Client: The target is a bacterial DUF2795 domain-containing protein.

Target sequence: MAKLNPIQVQKHLKGVDYPANREELIKRAQQNGADENAISVLQQIPDREYQAPTEVSEAVGDIV

Starting antibody Fv: VH: QVQLQQSGAELVKPGASVKLSCTPSGFTSSIITVQWVKQRPEQGLEWIGRIYLSSGNTKYDPKFQGKATITADTSSNTAYLQLSSLTSEDTAVYYCASREWIDDDDELGVYWGQGTTVTVSS VL: DIEMTQSPSSLGVSVGEKVTMSCKSSQNLFNSAFNVNLLAWYQQKPGQSPKLLIYWASNRASGVPDRFTGTGSGTDFTLTISSVKAEDLAVYYCQQSYNGIYTFGAGTKLELK

Predicted complex (target, then binder):
Amino acid sequence: MAKLNPIQVQKHLKGVDYPANREELIKRAQQNGADENAISVLQQIPDREYQAPTEVSEAVGDIV
Amino acid sequence: QVQLQQSGAELVKPGASVKLSCTPSGFTSSIITVQWVKQRPEQGLEWIGRIYLSSGNTKYDPKFQGKATITADTSSNTAYLQLSSLTSEDTAVYYCASREWIDDDDELGVYWGQGTTVTVSS
Amino acid sequence: DIEMTQSPSSLGVSVGEKVTMSCKSSQNLFNSAFNVNLLAWYQQKPGQSPKLLIYWASNRASGVPDRFTGTGSGTDFTLTISSVKAEDLAVYYCQQSYNGIYTFGAGTKLELK
Repeated sequence: MAKLNPIQVQKHLKGVDYPANREELIKRAQQNGADENAISVLQQIPDREYQAPTEVSEAVGDIV
Repeated sequence: QVQLQQSGAELVKPGASVKLSCTPSGFTSSIITVQWVKQRPEQGLEWIGRIYLSSGNTKYDPKFQGKATITADTSSNTAYLQLSSLTSEDTAVYYCASREWIDDDDELGVYWGQGTTVTVSS
Repeated sequence: DIEMTQSPSSLGVSVGEKVTMSCKSSQNLFNSAFNVNLLAWYQQKPGQSPKLLIYWASNRASGVPDRFTGTGSGTDFTLTISSVKAEDLAVYYCQQSYNGIYTFGAGTKLELK
């Protein structure tokens, strides 16, 4: 099964308009063809407003 | 070559405060995490907390809340650990460490500084 | 809080022996989204900084010899050294990273007989 790190998760978030909340990140990832594992990762980050890609990468890094 | 350079040894009195530094270099990632780890003489490793240098976001082990304050200065690319109200229990080596995910592979790199000895003595 | 329990606290071995050491967590460390156990092993030789050996319970870090193997899942983890070398004298720590607070176990000290 594929393992995901913050670098790989960011590939699914191309085109996100920041600031963005978790729901918006998930919607963009779905639009970009992210699989169930990538969506599950995004569901585990805190539900808050993210100001930039780096904040999302930090949140993913905390849970991997 | 990734390196974390730590500040020099400290000899301090009980009740004082001390501020230790850690400067990473050679990282390719735009996201640098600095973790702080305590090790008392002849004792194990205790994780204190971490900071993301870019955002300043911190997280602490609850045992160290009120004792430790982790900050960063982005202009100098340096993380700091401040210890307050020092007691003999704070005598230890303090390490900084950083994690970096290696591009294209699910490989993790963890890099450690040389440690800073803090001695709290009356 | 996630508690990490390592056993034994120390063990004596001869060069060439196979050794195992245990790490137990108070909570399941399996993350189903990543399909990994968020458990690492570190080696600290006398007078040195710690060094990462194993992450995600079973993945060797770069440059770590094949004689080091991590196994286990959930709450029970094992580090095995298949044929101990003199240079393996160290304290071995497990560390959980499940909740963003990275808790170390108390360590297992490996000594030569």

Consultant: Every structure and outcome here reflects a computed prediction of the interface, not a laboratory measurement.

Client: Numbering sequentially along each chain, the first design carries VL Y102N. It is predicted to impair recognition of the target. True?

Consultant: Not true; predicted recognition stays steady. This CDR-L3 tyrosine only grazes target G61, and asparagine makes no lasting contact. The ring apparently contributes little, and the starting design stays in place.

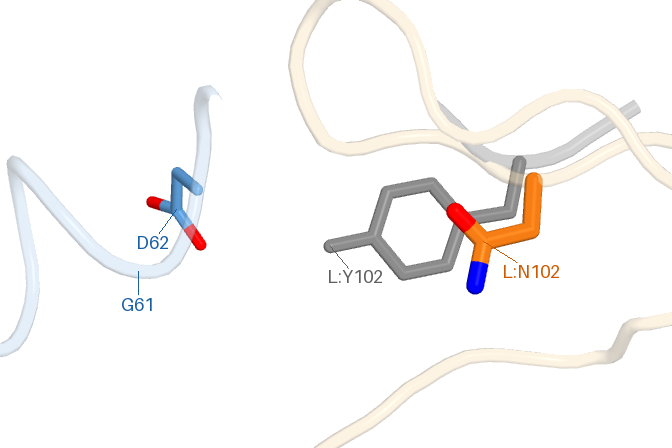
VL Y102N beside target G61 and D62, with the old side chain gray, the new one orange and target residues blue. The close-ups each come from a single predicted structure, whose polar contacts are dashed; the discussion ignores those that don't recur across predictions.

Client: Is the VL S97N version expected to be a better binder than the starting design?

Consultant: Yes, it is predicted to be the better binder. The CDR-L3 serine just brushes target D62 and V64, whereas asparagine hydrogen-bonds to the V64 backbone, probably because its amide reaches farther. VH R99 also gains a hydrogen bond to that backbone, while VH I31 loses its packing against target S57. VL S97N is carried forward in the best design so far.

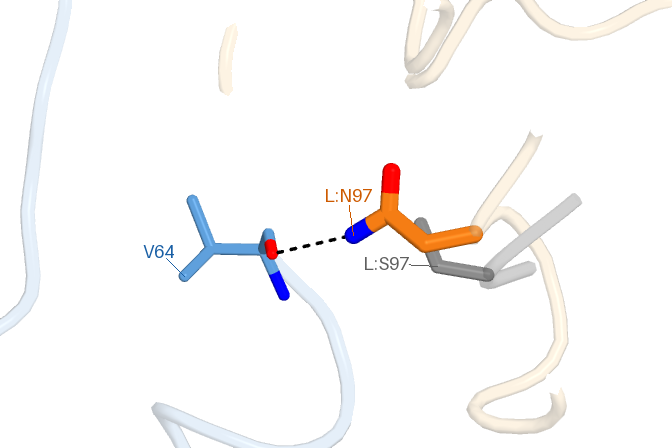
VL S97N with target V64.

Client: Would VH D103N change predicted binding relative to the best design so far?

Consultant: No, the modelled binding is essentially no different. The CDR-H3 aspartate has only a glancing contact with target I7. With asparagine, the position loses its charge and makes a backbone hydrogen bond to target N5. That brings no clear benefit, so the substitution is dropped.

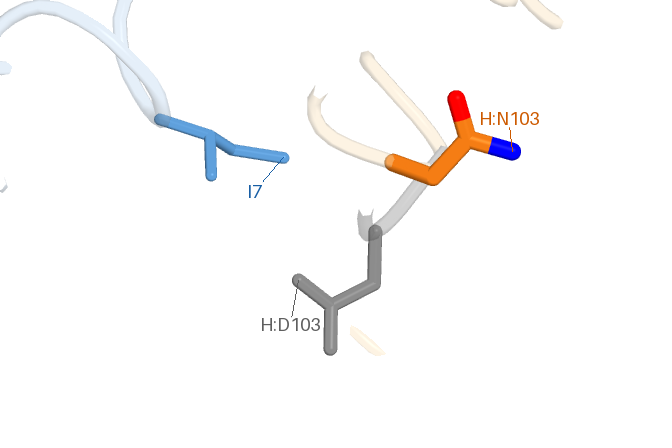
VH D103N near target I7.

Client: VH W101Y would impair recognition in the predictions. True?

Consultant: Not true; predicted recognition holds level. At this CDR-H3 position, both tryptophan and tyrosine rest against target N5, P6 and V64. Tyrosine adds a hydrogen bond to the V64 backbone, and VH I31 regains target S57. A smaller aromatic ring seems sufficient, and the new bond may only repay the cost of taking a hydroxyl out of water. The substitution is not kept.

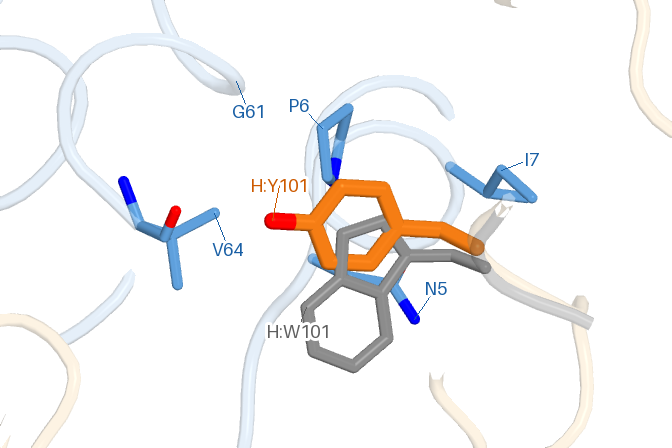
VH W101Y among target N5, P6, I7, G61 and V64.

Client: Does combining VH Y52K, VH N57K and VL F34Y give a better predicted binder than the best design so far?

Consultant: No, it is predicted to be a far poorer binder. Before the change, VH Y52 in CDR-H2 lies against target E58 and D62, hydrogen-bonding to the E58 backbone and to D62. VH N57 also bonds to E58. VL F34 in CDR-L1 covers a hydrophobic patch of target L4, V41, V60, I63 and V64.

The variant cannot be placed reliably on the target, so its contacts are unknown. Lysines may look suited to an acidic surface, but they could sacrifice a close fit, and a hydroxyl could be unwelcome in the hydrophobic patch. No single substitution can be blamed, and none is kept.

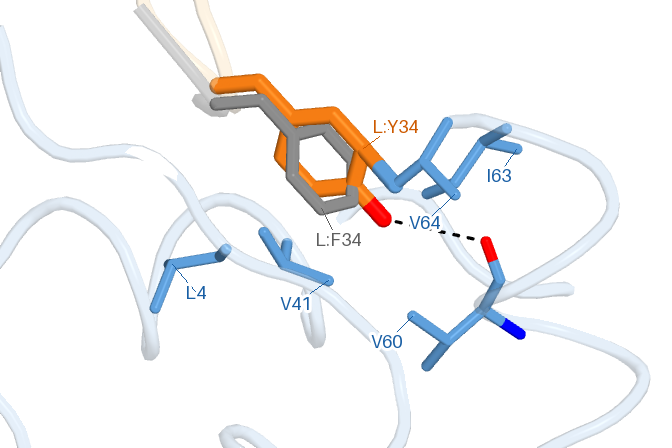
VL F34Y with target L4, V41, V60, I63 and V64.

Client: Would VH R50Y, Y52D and I102Y together make any difference to modelled binding?

Consultant: Yes, the design is predicted to bind far more weakly. It removes the arginine that forms a salt bridge with target D62 and the tyrosine that lies over target E58 and D62. VH I102, in CDR-H3, only skims target I7 beforehand. No dependable arrangement of the new complex emerges. Removing a positive charge and adding a negative one beside two acidic residues plausibly causes repulsion, though the three effects cannot be separated. All are discarded.

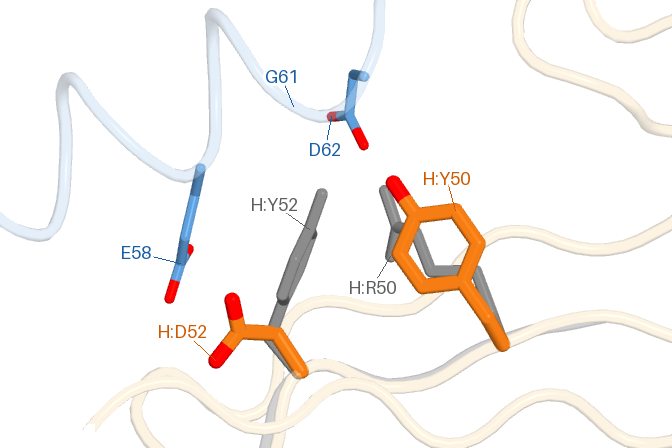
VH Y52D and R50Y near target E58, G61 and D62, with the variant laid onto the earlier design's pose.

Client: VL N31Q is expected to impair recognition. Is that so?

Consultant: No; computed recognition stays steady. The CDR-L1 asparagine hydrogen-bonds to target Q44, while the longer glutamine bonds to the backbone of target I63 and VL S32 takes over Q44. VH K59 gains a salt bridge with target D62 and VH I31 meets target S57, but VL V36 and N59 both lose target K3. It looks like an even trade, and the asparagine stays.

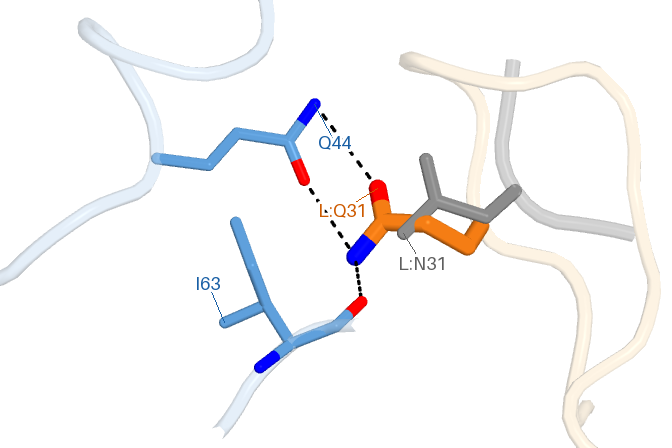
VL N31Q with target Q44 and I63.

Client: Is the design with VH W101F, I102T and E107D a better predicted binder than the best design so far?

Consultant: No, they are predicted to be on par. All three sit in CDR-H3. Phenylalanine keeps tryptophan's contacts with target N5, P6 and V64. Position 102 trades a faint touch on target I7 for a backbone hydrogen bond to N5, and neither acid at 107 engages the target steadily. Elsewhere, VH I31 gains target S57 and E58, VH K59 pairs with target D62, and VH N57 loses its bond to E58. The substitutions could each be neutral or could offset one another. The set is not adopted.

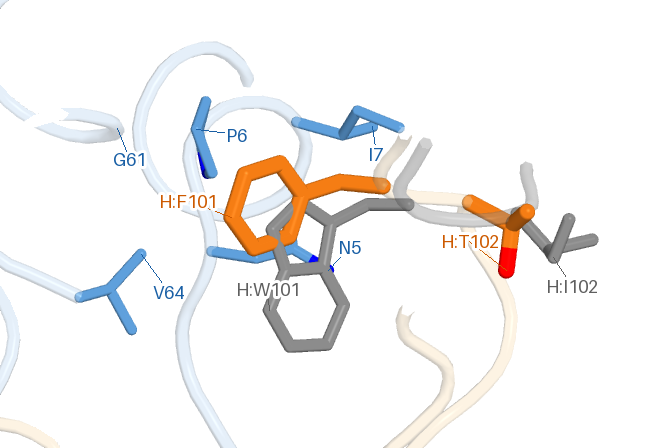
VH W101F and I102T among target N5, P6, I7, G61 and V64.

Client: Would VL N59L leave predicted binding any different?

Consultant: No, essentially the same binding is expected. This CDR-L2 asparagine hydrogen-bonds to target K3, and leucine has no steady contact there. The bond seems dispensable, perhaps because a flexible lysine near the target's N-terminus is served just as well by water. The best design so far is unchanged.

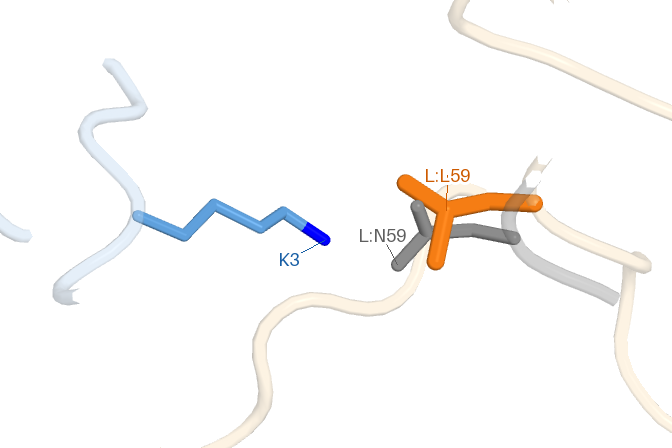
VL N59L beside target K3.

Client: VH I102L would impair modelled recognition. True?

Consultant: Not true; it stays about level in the prediction. Isoleucine's marginal contact with target I7 disappears with leucine, while VH I31 picks up target S57. Moving the branch on a side chain so loosely involved seems to matter little, and the substitution is left out.

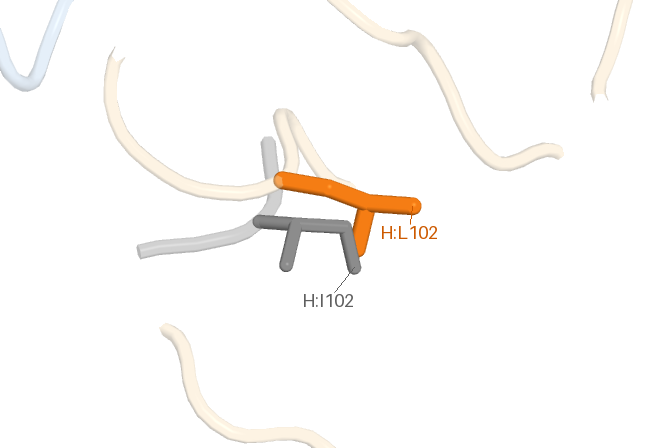
VH I102L, with no target residue close enough to be drawn.

Client: Is the VL N31R version predicted to bind better than the best design so far?

Consultant: No, the predictions put them on par. Arginine retains the hydrogen bond to target Q44, and it also lies against target I63 and bonds to its backbone. VH D103 gains a hydrogen bond to target Q8 and a salt bridge with target K11. As with glutamine here, however, VL V36 and N59 lose target K3. Those losses, or the cost of ordering a longer side chain, may cancel the gains. VL N31 remains.

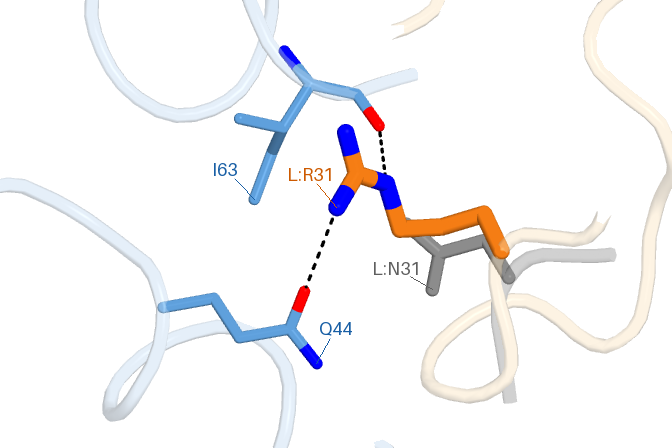
VL N31R with target Q44 and I63.

Client: Would VH Y52N alone alter the expected binding?

Consultant: Yes, predicted binding is far weaker. Tyrosine supplies both packing and hydrogen bonds at target E58 and D62, and with asparagine the complex has no trustworthy placement. This single substitution shows that the position matters. A short polar side chain probably cannot cover that face of the helix, which may also help explain the earlier designs containing VH Y52K and Y52D. It is rejected.

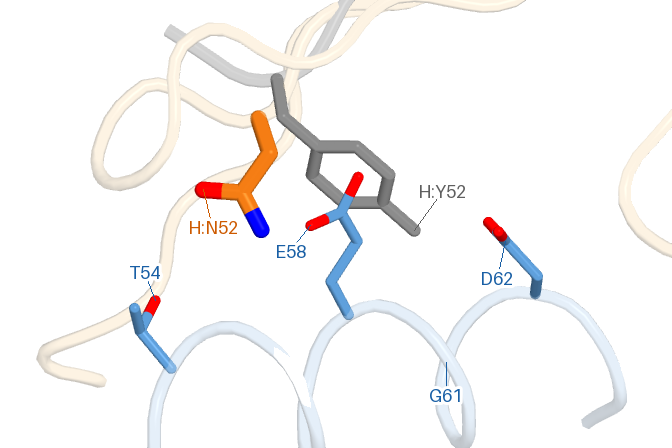
VH Y52N with target T54, E58, G61 and D62.

Client: VH Y52R with VL A33T and F34M is predicted to impair recognition. True?

Consultant: True, predicted recognition is impaired. VH R52 still lies against target E58 and replaces tyrosine's hydrogen bonds with salt bridges to E58 and D62, but VH S55 and N57 lose their bonds to E58. VL A33 contacts target S40 and V41, whereas threonine contacts S40 and Q44 and hydrogen-bonds to Q44. VL M34 keeps target V41 and I63 and adds Q44, but gives up L4, V60 and V64.

VL V36 also loses target K3, and new contacts from VH I31, D104 and D106 do not rescue the design. Thinner hydrophobic coverage and disturbed bonding around E58 are both plausible causes. None of the three is kept.

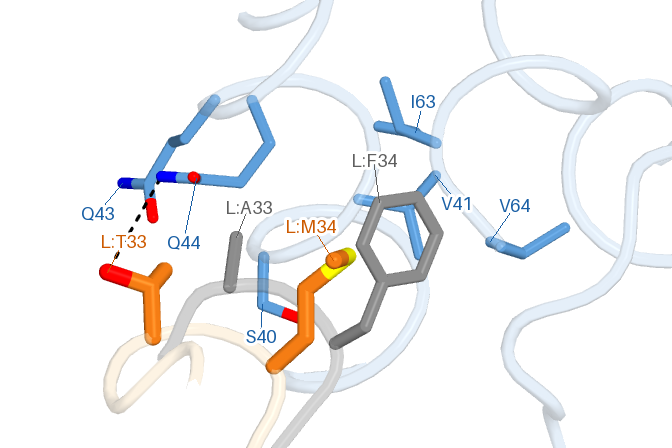
VL F34M and A33T with target S40, V41, Q43, Q44, I63 and V64, the old binder laid onto the new pose.

Client: Is VH W101F by itself a better predicted binder than the best design so far?

Consultant: Yes, it is modelled as the better binder. Phenylalanine preserves the packing against target N5, P6 and V64 and adds G61. Glycine has no side chain, so a compact ring may settle closer to the helix there, without tryptophan's bulk or tyrosine's hydroxyl. VH K59 gains a salt bridge to target D62, and VL N59 loses its bond to target K3. The earlier tie suggests that VH I102T, E107D or both mask this benefit. VH W101F joins VL S97N in the best design so far.

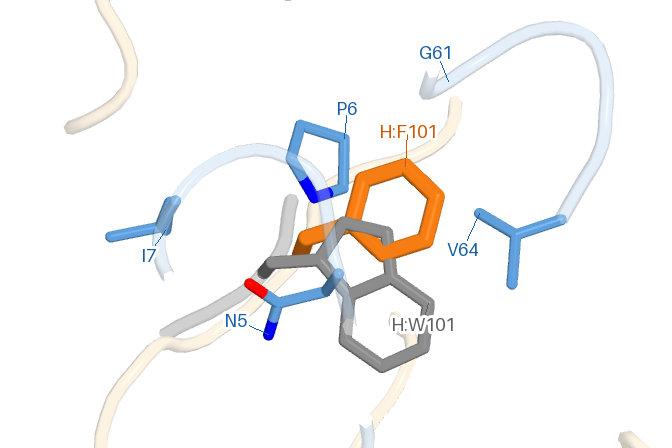
VH W101F among target N5, P6, I7, G61 and V64.

Client: Would adding VL F34I make the computed binding any different?

Consultant: No, it is predicted to bind much the same. Isoleucine keeps target L4, V41 and I63, adds S40, and loses V60 and V64. Contacts shift elsewhere too: for example, VH D105 gains a salt bridge with target K3, while VH F101 loses target G61. A branched hydrophobic side chain appears to be an adequate alternative on this patch, but VL F34 stays.

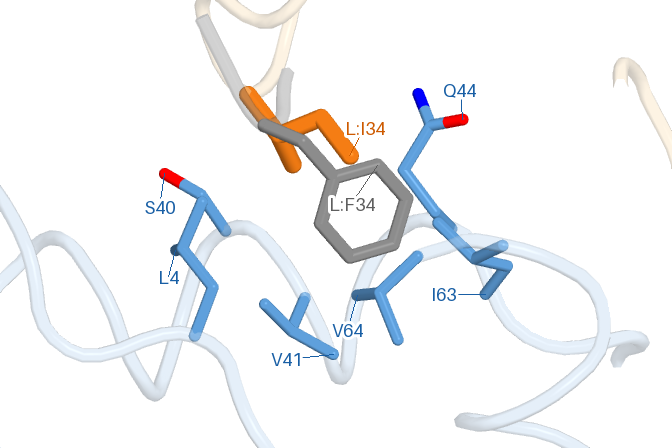
VL F34I with target L4, S40, V41, Q44, I63 and V64, the old binder laid onto the new pose.

Client: VH Y52L, G56R and N57D together would impair predicted recognition. True?

Consultant: Not true; recognition is predicted to improve. Leucine keeps the packing against target E58 and D62 without tyrosine's hydrogen bonds. Position 56 has no steady target contact before or after, and position 57 loses its slight contacts with target R48 and E58. Nearby in CDR-H2, VH L53 and S54 gain backbone hydrogen bonds to E58. VH S54 also exchanges its earlier E58 bond for one to target T54, which VH I31 no longer touches.

Leucine may supply the nonpolar bulk that the polar and charged replacements lack, while letting the loop sit more snugly. No design isolates it, though, so the credit belongs to the group. All three are carried forward.

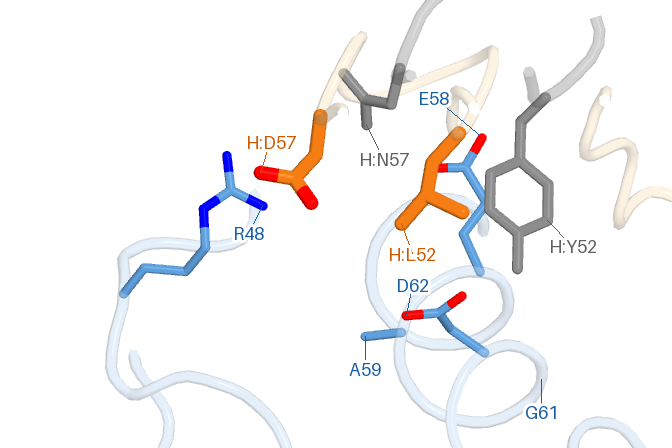
VH Y52L and N57D with target R48, E58, A59, G61 and D62.

Client: On this background, is the VH I102L version expected to be a better binder?

Consultant: No, the two are on par in predicted binding. Isoleucine now has no steady target contact, and leucine only brushes target I7. The position again looks peripheral, and isoleucine is retained.

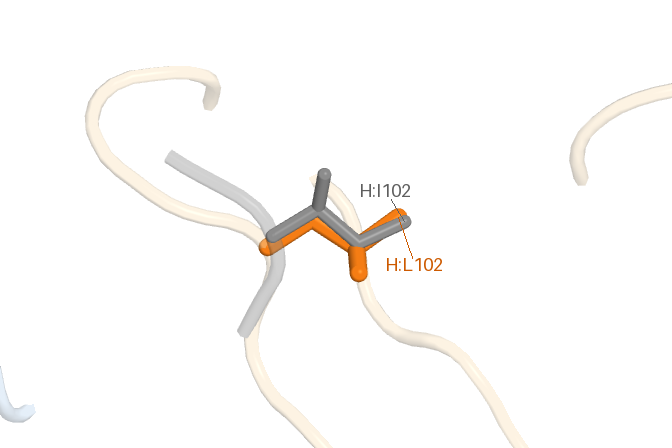
VH I102L, with no target residue near enough to be drawn.

Client: Which design is best overall?

Consultant: The one carrying VL S97N and VH Y52L, G56R, N57D and W101F. It is predicted to bind far better than the starting design, with moderate confidence in the modelled interface.

Final sequences: VH: QVQLQQSGAELVKPGASVKLSCTPSGFTSSIITVQWVKQRPEQGLEWIGRILLSSRDTKYDPKFQGKATITADTSSNTAYLQLSSLTSEDTAVYYCASREFIDDDDELGVYWGQGTTVTVSS VL: DIEMTQSPSSLGVSVGEKVTMSCKSSQNLFNSAFNVNLLAWYQQKPGQSPKLLIYWASNRASGVPDRFTGTGSGTDFTLTISSVKAEDLAVYYCQQNYNGIYTFGAGTKLELK

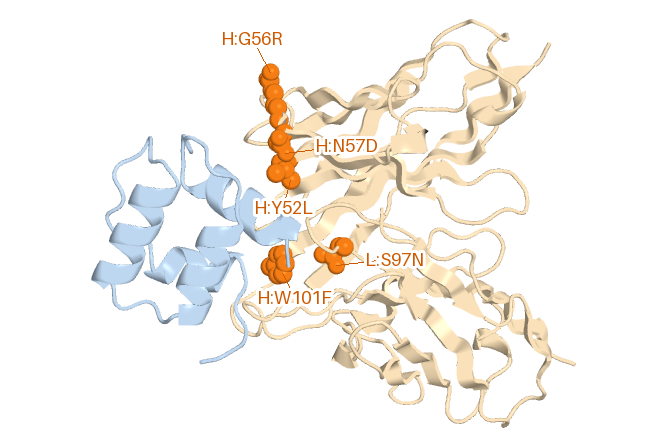
The whole final complex, with the target pale blue, the binder pale orange and side chains that differ from the start as orange spheres.

Client: What does this target want from a binder?

Consultant: The predictions favor a close fit around the target's last helix and terminal V64. Phenylalanine is the preferred ring of those tried at VH 101, against target P6, G61 and V64. Asparagine at VL 97 joins VH R99 in hydrogen-bonding to the V64 backbone, while VL L38 and W56 rest against that residue. VL 34 suits a hydrophobic side chain, phenylalanine or isoleucine, over target L4, V41 and I63.

At target E58 and D62, they favor substantial uncharged packing from VH 52: tyrosine, or better, leucine accompanied by VH R56 and D57. Around it, VH 53 to 55 hydrogen-bond to E58, and VH R50 forms a salt bridge with D62.

They argue against short polar or charged residues at VH 52, even positive ones facing those acids, although only asparagine appears there as a lone substitution. The single substitutions at VH 102 and 103 and at VL 31, 59 and 102 make little predicted difference, so an extra hydrogen bond or salt bridge is not enough reason to expect stronger binding.